A nanobody against CheY from Gracilibacillus

The nanobody covers one helix of CheY, a chemotaxis response regulator, along with neighbouring loops. The patch has a hydrophobic centre and a polar, charged rim.

Target sequence: MKKTVIIADDSRFMRHWLKQTIEKHHYLVIAEASTGLESIKAYQQHKPDIIILDIIMPKSNGLDALKKIKGLDPCANVIMVSSLATHDNVTRALHHGAKDFIIKPHFHNLIQIMDNIFD

Starting nanobody: QVQLQESGGGLVQAGGSLRLSCAASAAGYPVKNMGWYRQAPGKERAAAAAATDLGSTMAADSVKGRFTISRDNAKNTVYLQMNSLKPEDTAVYYCAAEVLIRGLEEYWGQGTQVTVSS

Predicted complex (target, then binder):
Amino acid sequence: MKKTVIIADDSRFMRHWLKQTIEKHHYLVIAEASTGLESIKAYQQHKPDIIILDIIMPKSNGLDALKKIKGLDPCANVIMVSSLATHDNVTRALHHGAKDFIIKPHFHNLIQIMDNIFD
Amino acid sequence: QVQLQESGGGLVQAGGSLRLSCAASAAGYPVKNMGWYRQAPGKERAAAAAATDLGSTMAADSVKGRFTISRDNAKNTVYLQMNSLKPEDTAVYYCAAEVLIRGLEEYWGQGTQVTVSS
Repeated sequence: MKKTVIIADDSRFMRHWLKQTIEKHHYLVIAEASTGLESIKAYQQHKPDIIILDIIMPKSNGLDALKKIKGLDPCANVIMVSSLATHDNVTRALHHGAKDFIIKPHFHNLIQIMDNIFD
Repeated sequence: QVQLQESGGGLVQAGGSLRLSCAASAAGYPVKNMGWYRQAPGKERAAAAAATDLGSTMAADSVKGRFTISRDNAKNTVYLQMNSLKPEDTAVYYCAAEVLIRGLEEYWGQGTQVTVSS
């Protein structure tokens, strides 16, 4: 059975390319979110194997969504994405329990990171 | 207000080429991502190609190698060079722009018909 994924990013173009990249492999995108609040609700509703979460989304910080999701489910597999990889953002993401951090649009490494979660 | 001006569609024989363009007037707001979605008869609208304001480009697997997107940030204009066209590329092509105002807001063109005859 395919591992399930939620994508949270405010850009419809980015969600499309993420989905295209992910679903070429043994993954299935089961929901999408465009805000931090939507991502939390989607996580609770679907309980995916992985959530891919943009740091910058409208009306909320993706790091806040990471903290909330990990608070609700300490075993949650969260991968953070951002167009900007500062030392602070990477450190804060990993400190709050993200499995890894990816700089958009370098999605070719994403599949390896996702595969490693289950090895 | 943000408006998109599309041009370049039409009828072409299989194997032929078309070039689409789309210019965004965004009143000074940053235009982050621009590109095209397409909707073939009886299908859902899907992203075909896009370009970021930082020079990265993305294309659907079905058009990769045949469609080339380029962008002129000074004019907020994106161009889609469509080569080696196939009948399955027949669709309405909608320009879309993602503009940063308060958050990332999405704007759409009216759509341009591309018809590829066999």

Numbering is sequential along each chain and follows no antibody scheme. All structures and all shifts in binding are computed, and none has been checked by experiment.

The helix presents R12, F13, M14, H16, W17, Q20 and K24, while the loops add D10, S11 and P105. The binder reaches them with its three CDR loops and its framework. Each variant is built on the current lead, initially the starting nanobody. Changed residues always belong to the binder, and the residues they contact belong to the target.

1. M58→L and E98→W. In CDR2, M58 rests against M14 and W17. In CDR3, E98 hydrogen-bonds to S11 and the backbone of R12 and F13. Predicted affinity decreases sharply, and no reliable pose emerges. Tryptophan cannot reproduce a carboxylate's hydrogen bonds, though either change could be responsible.

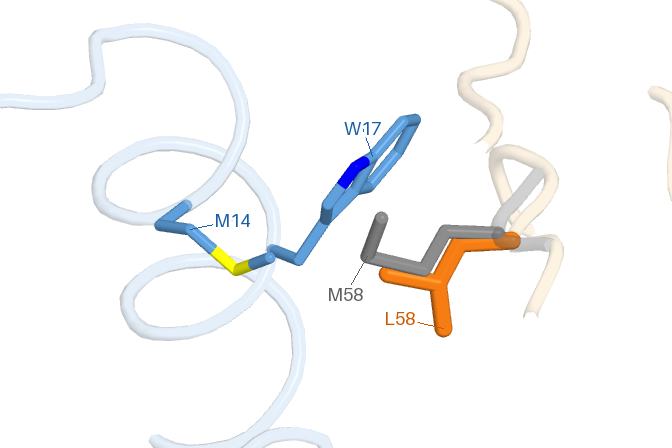
M58→L overlaid on the lead's pose near M14 and W17, with the old side chain gray, the new one orange and target residues blue. Dashes in these pictures mark polar contacts in a single prediction; the text counts only contacts that most of the models share.

2. N33→D, M58→Y and E106→D. N33 in CDR1 hydrogen-bonds to S11, M58 touches M14 and W17, and E106 in CDR3 forms a salt bridge with R12. The variant is far inferior by the score, and its placement is uncertain. A rigid tyrosine ring may fit poorly where flexible methionine lay.

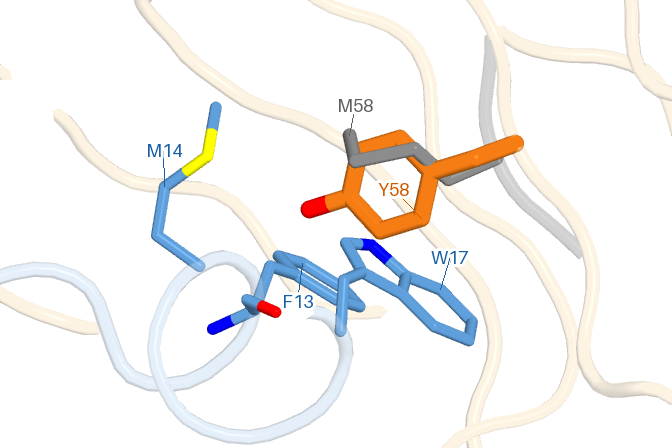
M58→Y overlaid on the lead's pose beside F13, M14 and W17.

3. A50→Y, M58→V and L104→D. A50 in CDR2 sits against F13, M58 against M14 and W17, and L104 in CDR3 against D10 and S11. This is a much poorer predicted binder, with no dependable pose. Tyrosine may crowd F13, valine may fall short, and aspartate may repel D10.

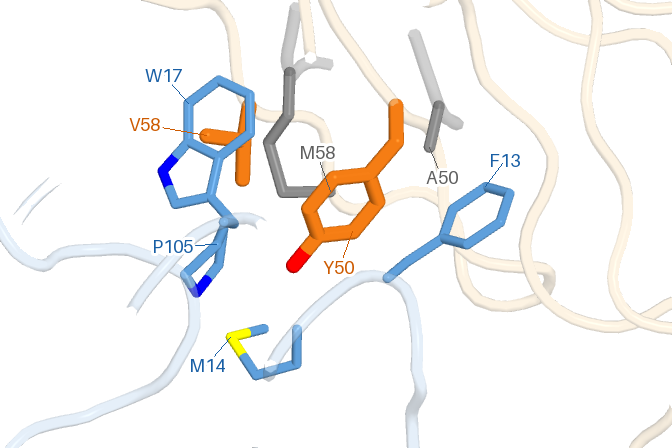
A50→Y and M58→V with target residues F13, M14, W17 and P105.

4. E98→W and E106→W. These glutamates supply the hydrogen bonds around S11 and the salt bridge to R12. The pair is predicted to be strongly deleterious, and the binder finds no settled position. Losing both acids probably leaves the start of the helix without its polar partners.

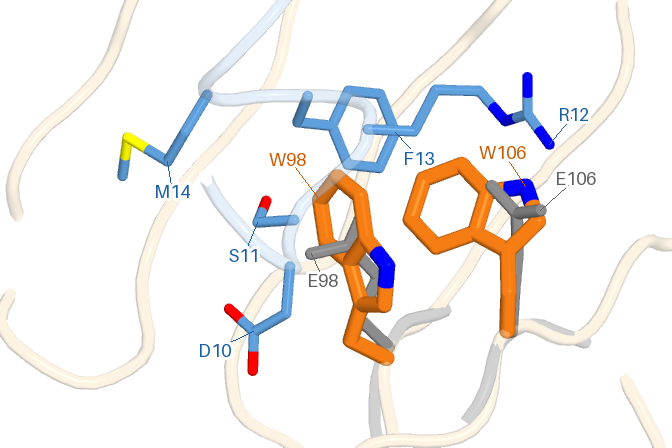
E98→W and E106→W overlaid on the lead's pose near S11, R12 and F13.

5. S56→R, E98→I and E106→R. S56 in CDR2 touches P105, while the glutamates hold S11 and R12. Predicted affinity is much lower, with no trustworthy pose. Isoleucine's side chain cannot hydrogen-bond, and arginine at 106 would face the like charge of R12.

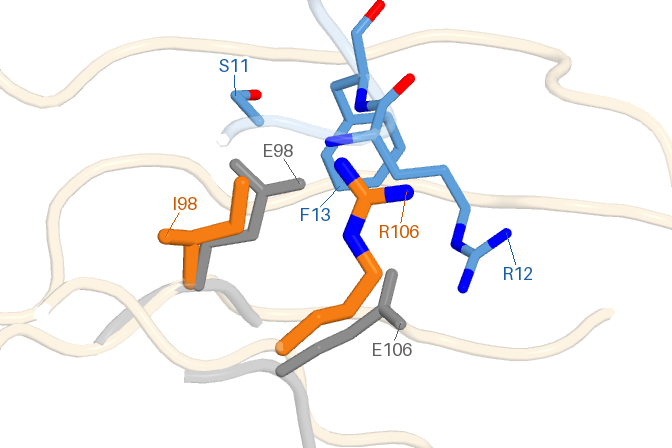
E98→I and E106→R overlaid on the lead's pose near S11, R12 and F13.

6. G35→Y, E98→F and L104→Y. G35 in CDR1 grazes F13, E98 bonds to S11 and the nearby backbone, and L104 lies on D10 and S11. By the score the variant is greatly inferior, and its pose is unresolved. Three new rings may overfill this region while removing E98's hydrogen bonds.

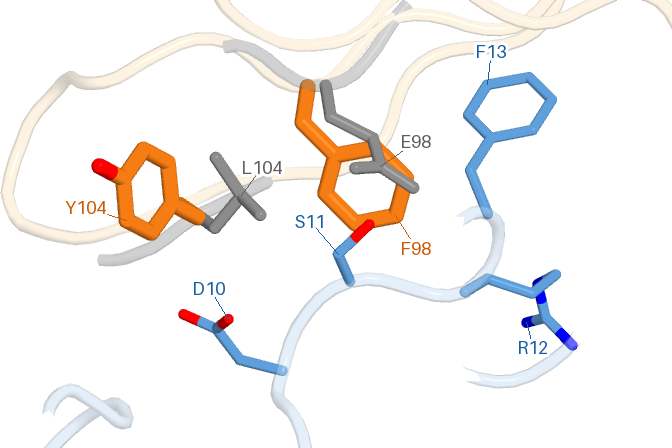
L104→Y and E98→F overlaid on the lead's pose near D10, S11, R12 and F13.

7. Y29→F, R102→N and E106→D. Neither Y29 in CDR1 nor R102 in CDR3 has a steady contact, and E106 pairs with R12. Predicted affinity increases, and all three changes enter the current lead. D106 keeps the salt bridge, N102 brushes K59, and F29 still has no stable contact. Removing a positive charge near K59 may help, though no change is isolated. Since D106 is tolerated here, variant 2 more likely suffered from its other changes.

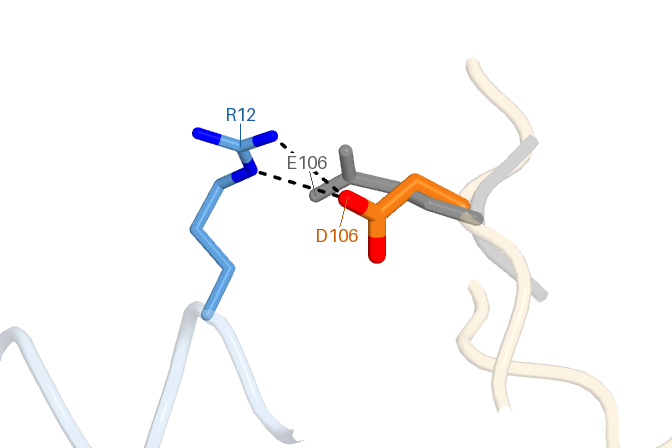
E106→D beside target residue R12.

8. A50→P, S56→Y and D106→K. The original residues meet F13, P105 and R12, respectively. Predicted affinity decreases steeply, leaving no credible pose. Lysine turns the attraction to R12 into likely repulsion, and proline may strain the backbone.

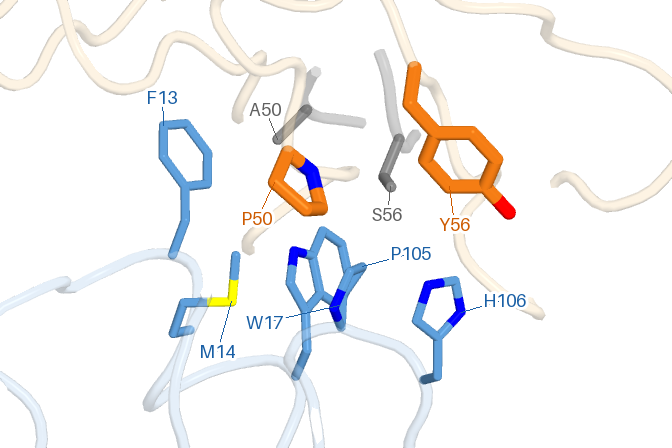
S56→Y and A50→P overlaid on the lead's pose near F13, M14, W17 and P105.

9. G35→P, S56→F and A59→M. G35 only skims F13, S56 touches P105, and A59 in CDR2 lightly meets W17. The result is a better predicted binder and becomes the current lead. P35 now packs against F13 and F56 against P105, while M59's contact with W17 stays marginal.

The framework contacts also shift. Binder Y37 moves from R12 to H16, A47 leaves H16, and R45 and A47 gain backbone hydrogen bonds to H16 and Q20, respectively. Binder N33 loses its bond to S11. Fuller hydrophobic packing plausibly explains the gain, but the credit cannot be divided.

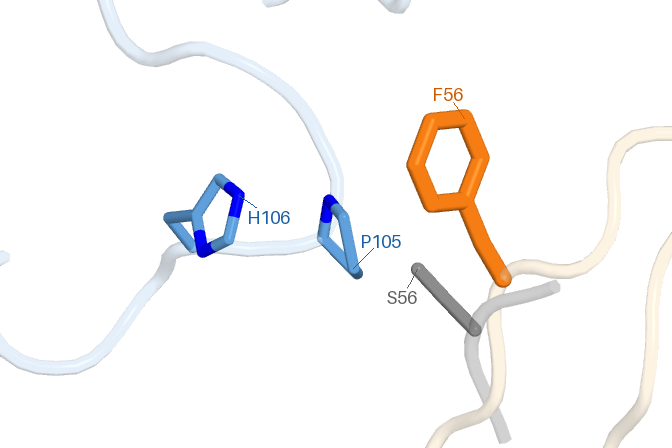
S56→F beside target residues P105 and H106.

10. N33→D, E98→V and L104→Y. N33 now only grazes S11 and F13, E98 bonds to S11 and the F13 backbone, and L104 covers D10 and S11. The set is predicted to be highly deleterious, and no pose is convincing. Valine lacks both the reach and the polarity of glutamate.

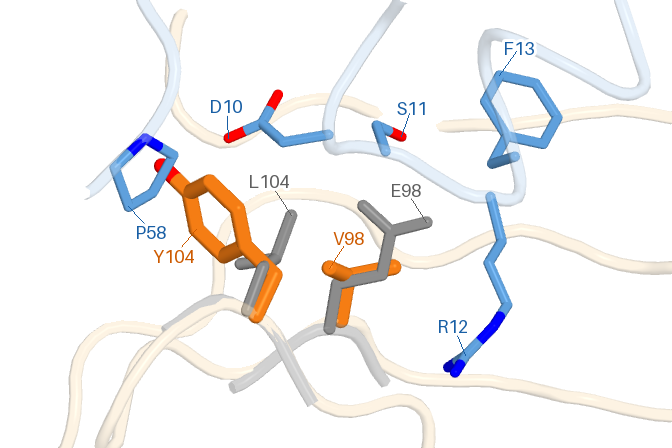
L104→Y and E98→V with target residues D10, S11, R12 and F13.

11. M59→L and E98→L. M59 has just a light contact with W17, whereas E98 bonds to S11 and the F13 backbone. Predicted affinity is far lower, and the binder cannot be placed reliably. With so little contact at 59, the lost glutamate is the likelier cause.

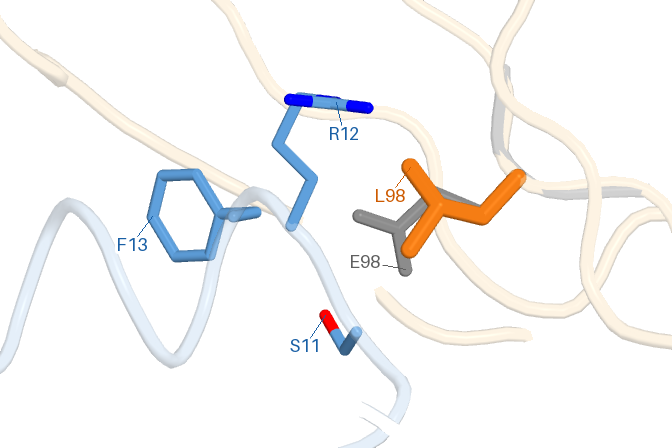
E98→L overlaid on the lead's pose near S11, R12 and F13.

12. F56→L and E98→F. F56 lies on P105, and E98 holds the start of the helix. The variant is a far poorer predicted binder, without a defined pose. Leucine preserves hydrophobic character at 56, but phenylalanine at 98 would leave polar groups unpartnered.

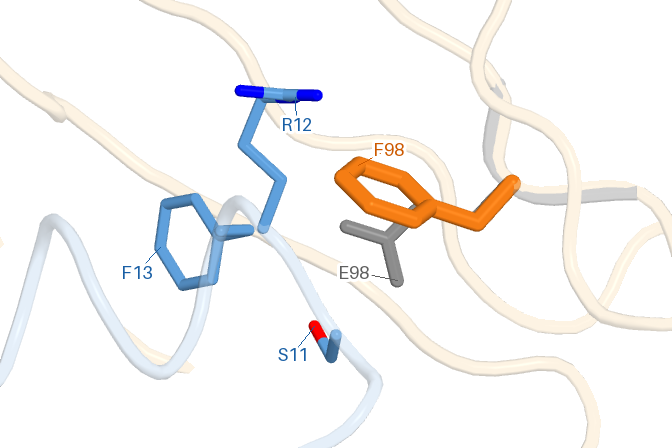
E98→F overlaid on the lead's pose near S11, R12 and F13.

13. P35→K, M58→I and E98→W. P35 touches F13, and E98 bonds around S11. In this lead, M58 nestles among F13, M14, W17, P105 and F107. Predicted affinity decreases greatly, and the pose is uncertain. Besides the loss of E98, lysine brings charge to a hydrophobic spot, and branched isoleucine may not follow methionine's path.

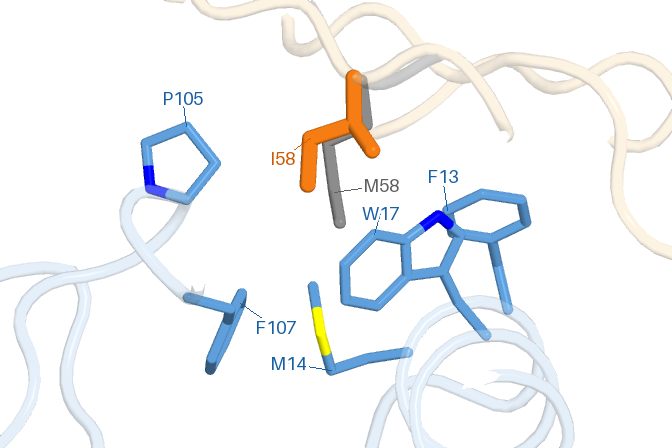
M58→I overlaid on the lead's pose among F13, M14, W17, P105 and F107.

14. N33→K, P35→Y and D106→Y. N33 brushes S11 and F13, P35 rests on F13, and D106 pairs with R12. The variant proves much inferior by the score and has no reliable pose. The salt bridge is no longer possible, and tyrosine at 35 may be too large beside F13.

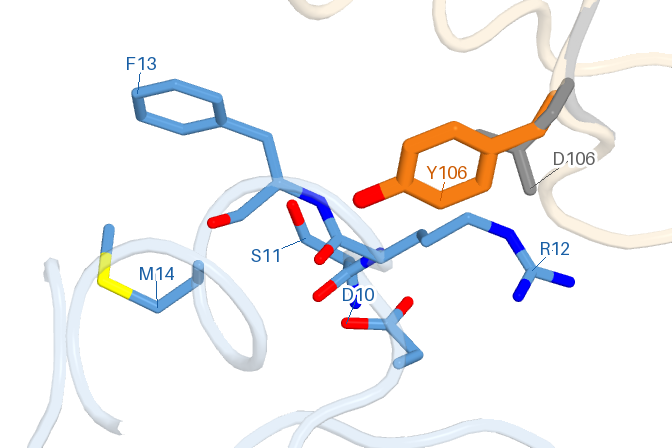
D106→Y overlaid on the lead's pose near S11, R12 and F13.

15. F56→W and E98→L. F56 contacts P105, while E98 bonds to S11 and the F13 backbone. Together they are predicted to be severely deleterious, with no clear placement. Results are similar whichever changes accompany a hydrophobic residue at 98, which points to the missing hydrogen bonds.

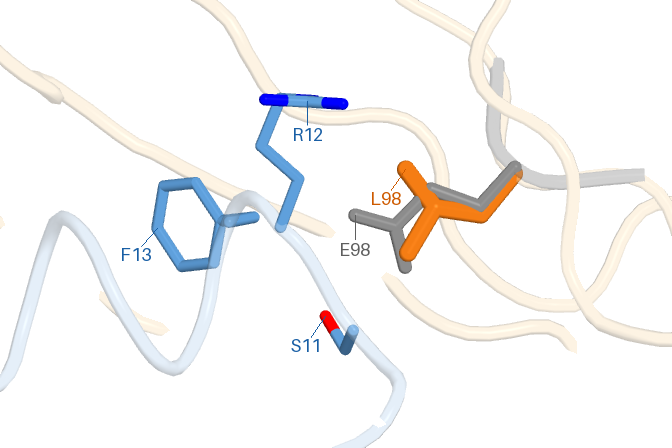
E98→L overlaid on the lead's pose beside S11, R12 and F13.

16. M59→L, L104→N and D106→W. M59 grazes W17, L104 lies on D10 and S11, and D106 pairs with R12. Predicted affinity is much lower, although a pose is retained. L59 still grazes W17, N104 hydrogen-bonds to the D10 backbone, and W106 packs against R12 and F13.

Binder K32 gains a salt bridge to D10, and N33 engages S11 and F13. However, binder Y37 and A47 lose F13, and R45 loses H16. The new contacts apparently cannot replace the R12 salt bridge and the framework packing.

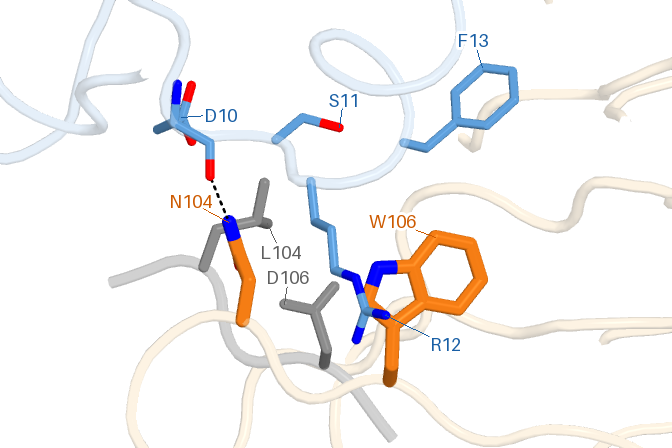
L104→N and D106→W with target residues D10, S11, R12 and F13.

17. A50→P and L104→T. A50 touches F13, and L104 touches D10 and S11. This is a considerably poorer predicted binder. Yet P50 still meets F13, T104 hydrogen-bonds to D10, and binder K32 and L100 gain contacts with D10 and P58, respectively. The contacts do not explain the decline; backbone strain from proline or the loss of leucine's bulk may contribute.

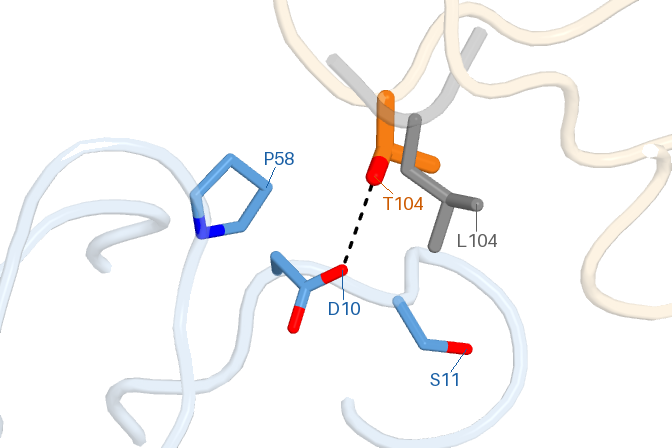
L104→T near target residues D10, S11 and P58.

18. T52→M and D53→E. Neither CDR2 residue has a steady target contact. The variant is superior by the score, and both changes are kept. M52 reaches M14, and E53 lightly touches S83. Binder L54 also packs against S83, A47 regains H16, and Y37 hydrogen-bonds to the F13 backbone. The longer methionine probably extends the hydrophobic contact, though the two changes are not separated.

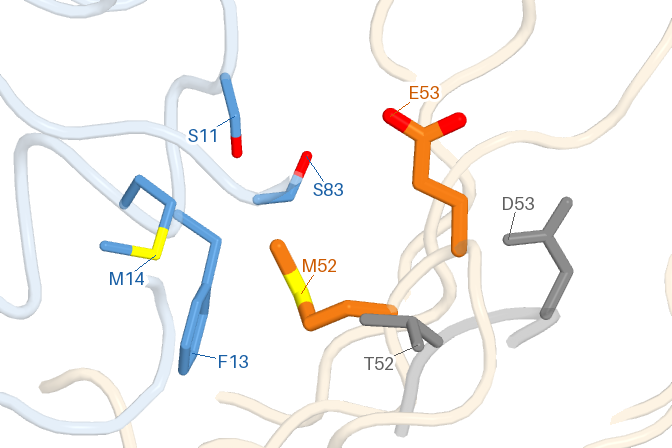
T52→M and D53→E with target residues S11, F13, M14 and S83.

Variant 18 is the best design overall, with a confidently modelled interface and a predicted affinity much higher than at the start. It carries Y29→F, G35→P, T52→M, D53→E, S56→F, A59→M, R102→N and E106→D.

Final nanobody: QVQLQESGGGLVQAGGSLRLSCAASAAGFPVKNMPWYRQAPGKERAAAAAAMELGFTMMADSVKGRFTISRDNAKNTVYLQMNSLKPEDTAVYYCAAEVLINGLEDYWGQGTQVTVSS

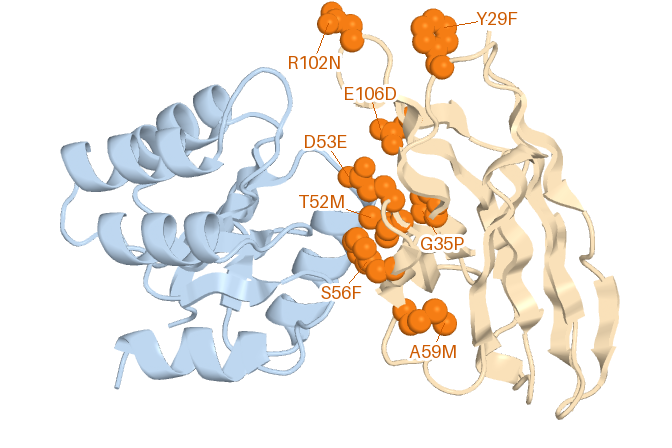
The final complex, with the target pale blue, the binder pale orange and side chains that differ from the start as orange spheres.

The predictions favor a close hydrophobic fit at the centre of this site. Binder P35, Y37, A47 and A50 surround target F13. Flexible methionines suit 52, against M14, and 58, among F13, M14, W17, P105 and F107. An aromatic F56 covers S83, K104 and P105.

At the rim, they favor matched polar partners: glutamate at 98 for S11 and the first backbone groups of the helix, and an acid at 106 for R12. Binder K32, D61 and N102 pair with target D10, K24 and K59, respectively, while L104 lies over D10 and S11.

The predictions disfavor hydrophobic residues at 98, loss of the acid at 106, large side chains at 35, and replacement of A50, M58 or L104. Every variant combines changes, so these preferences are inferences, best supported at 98 and 106.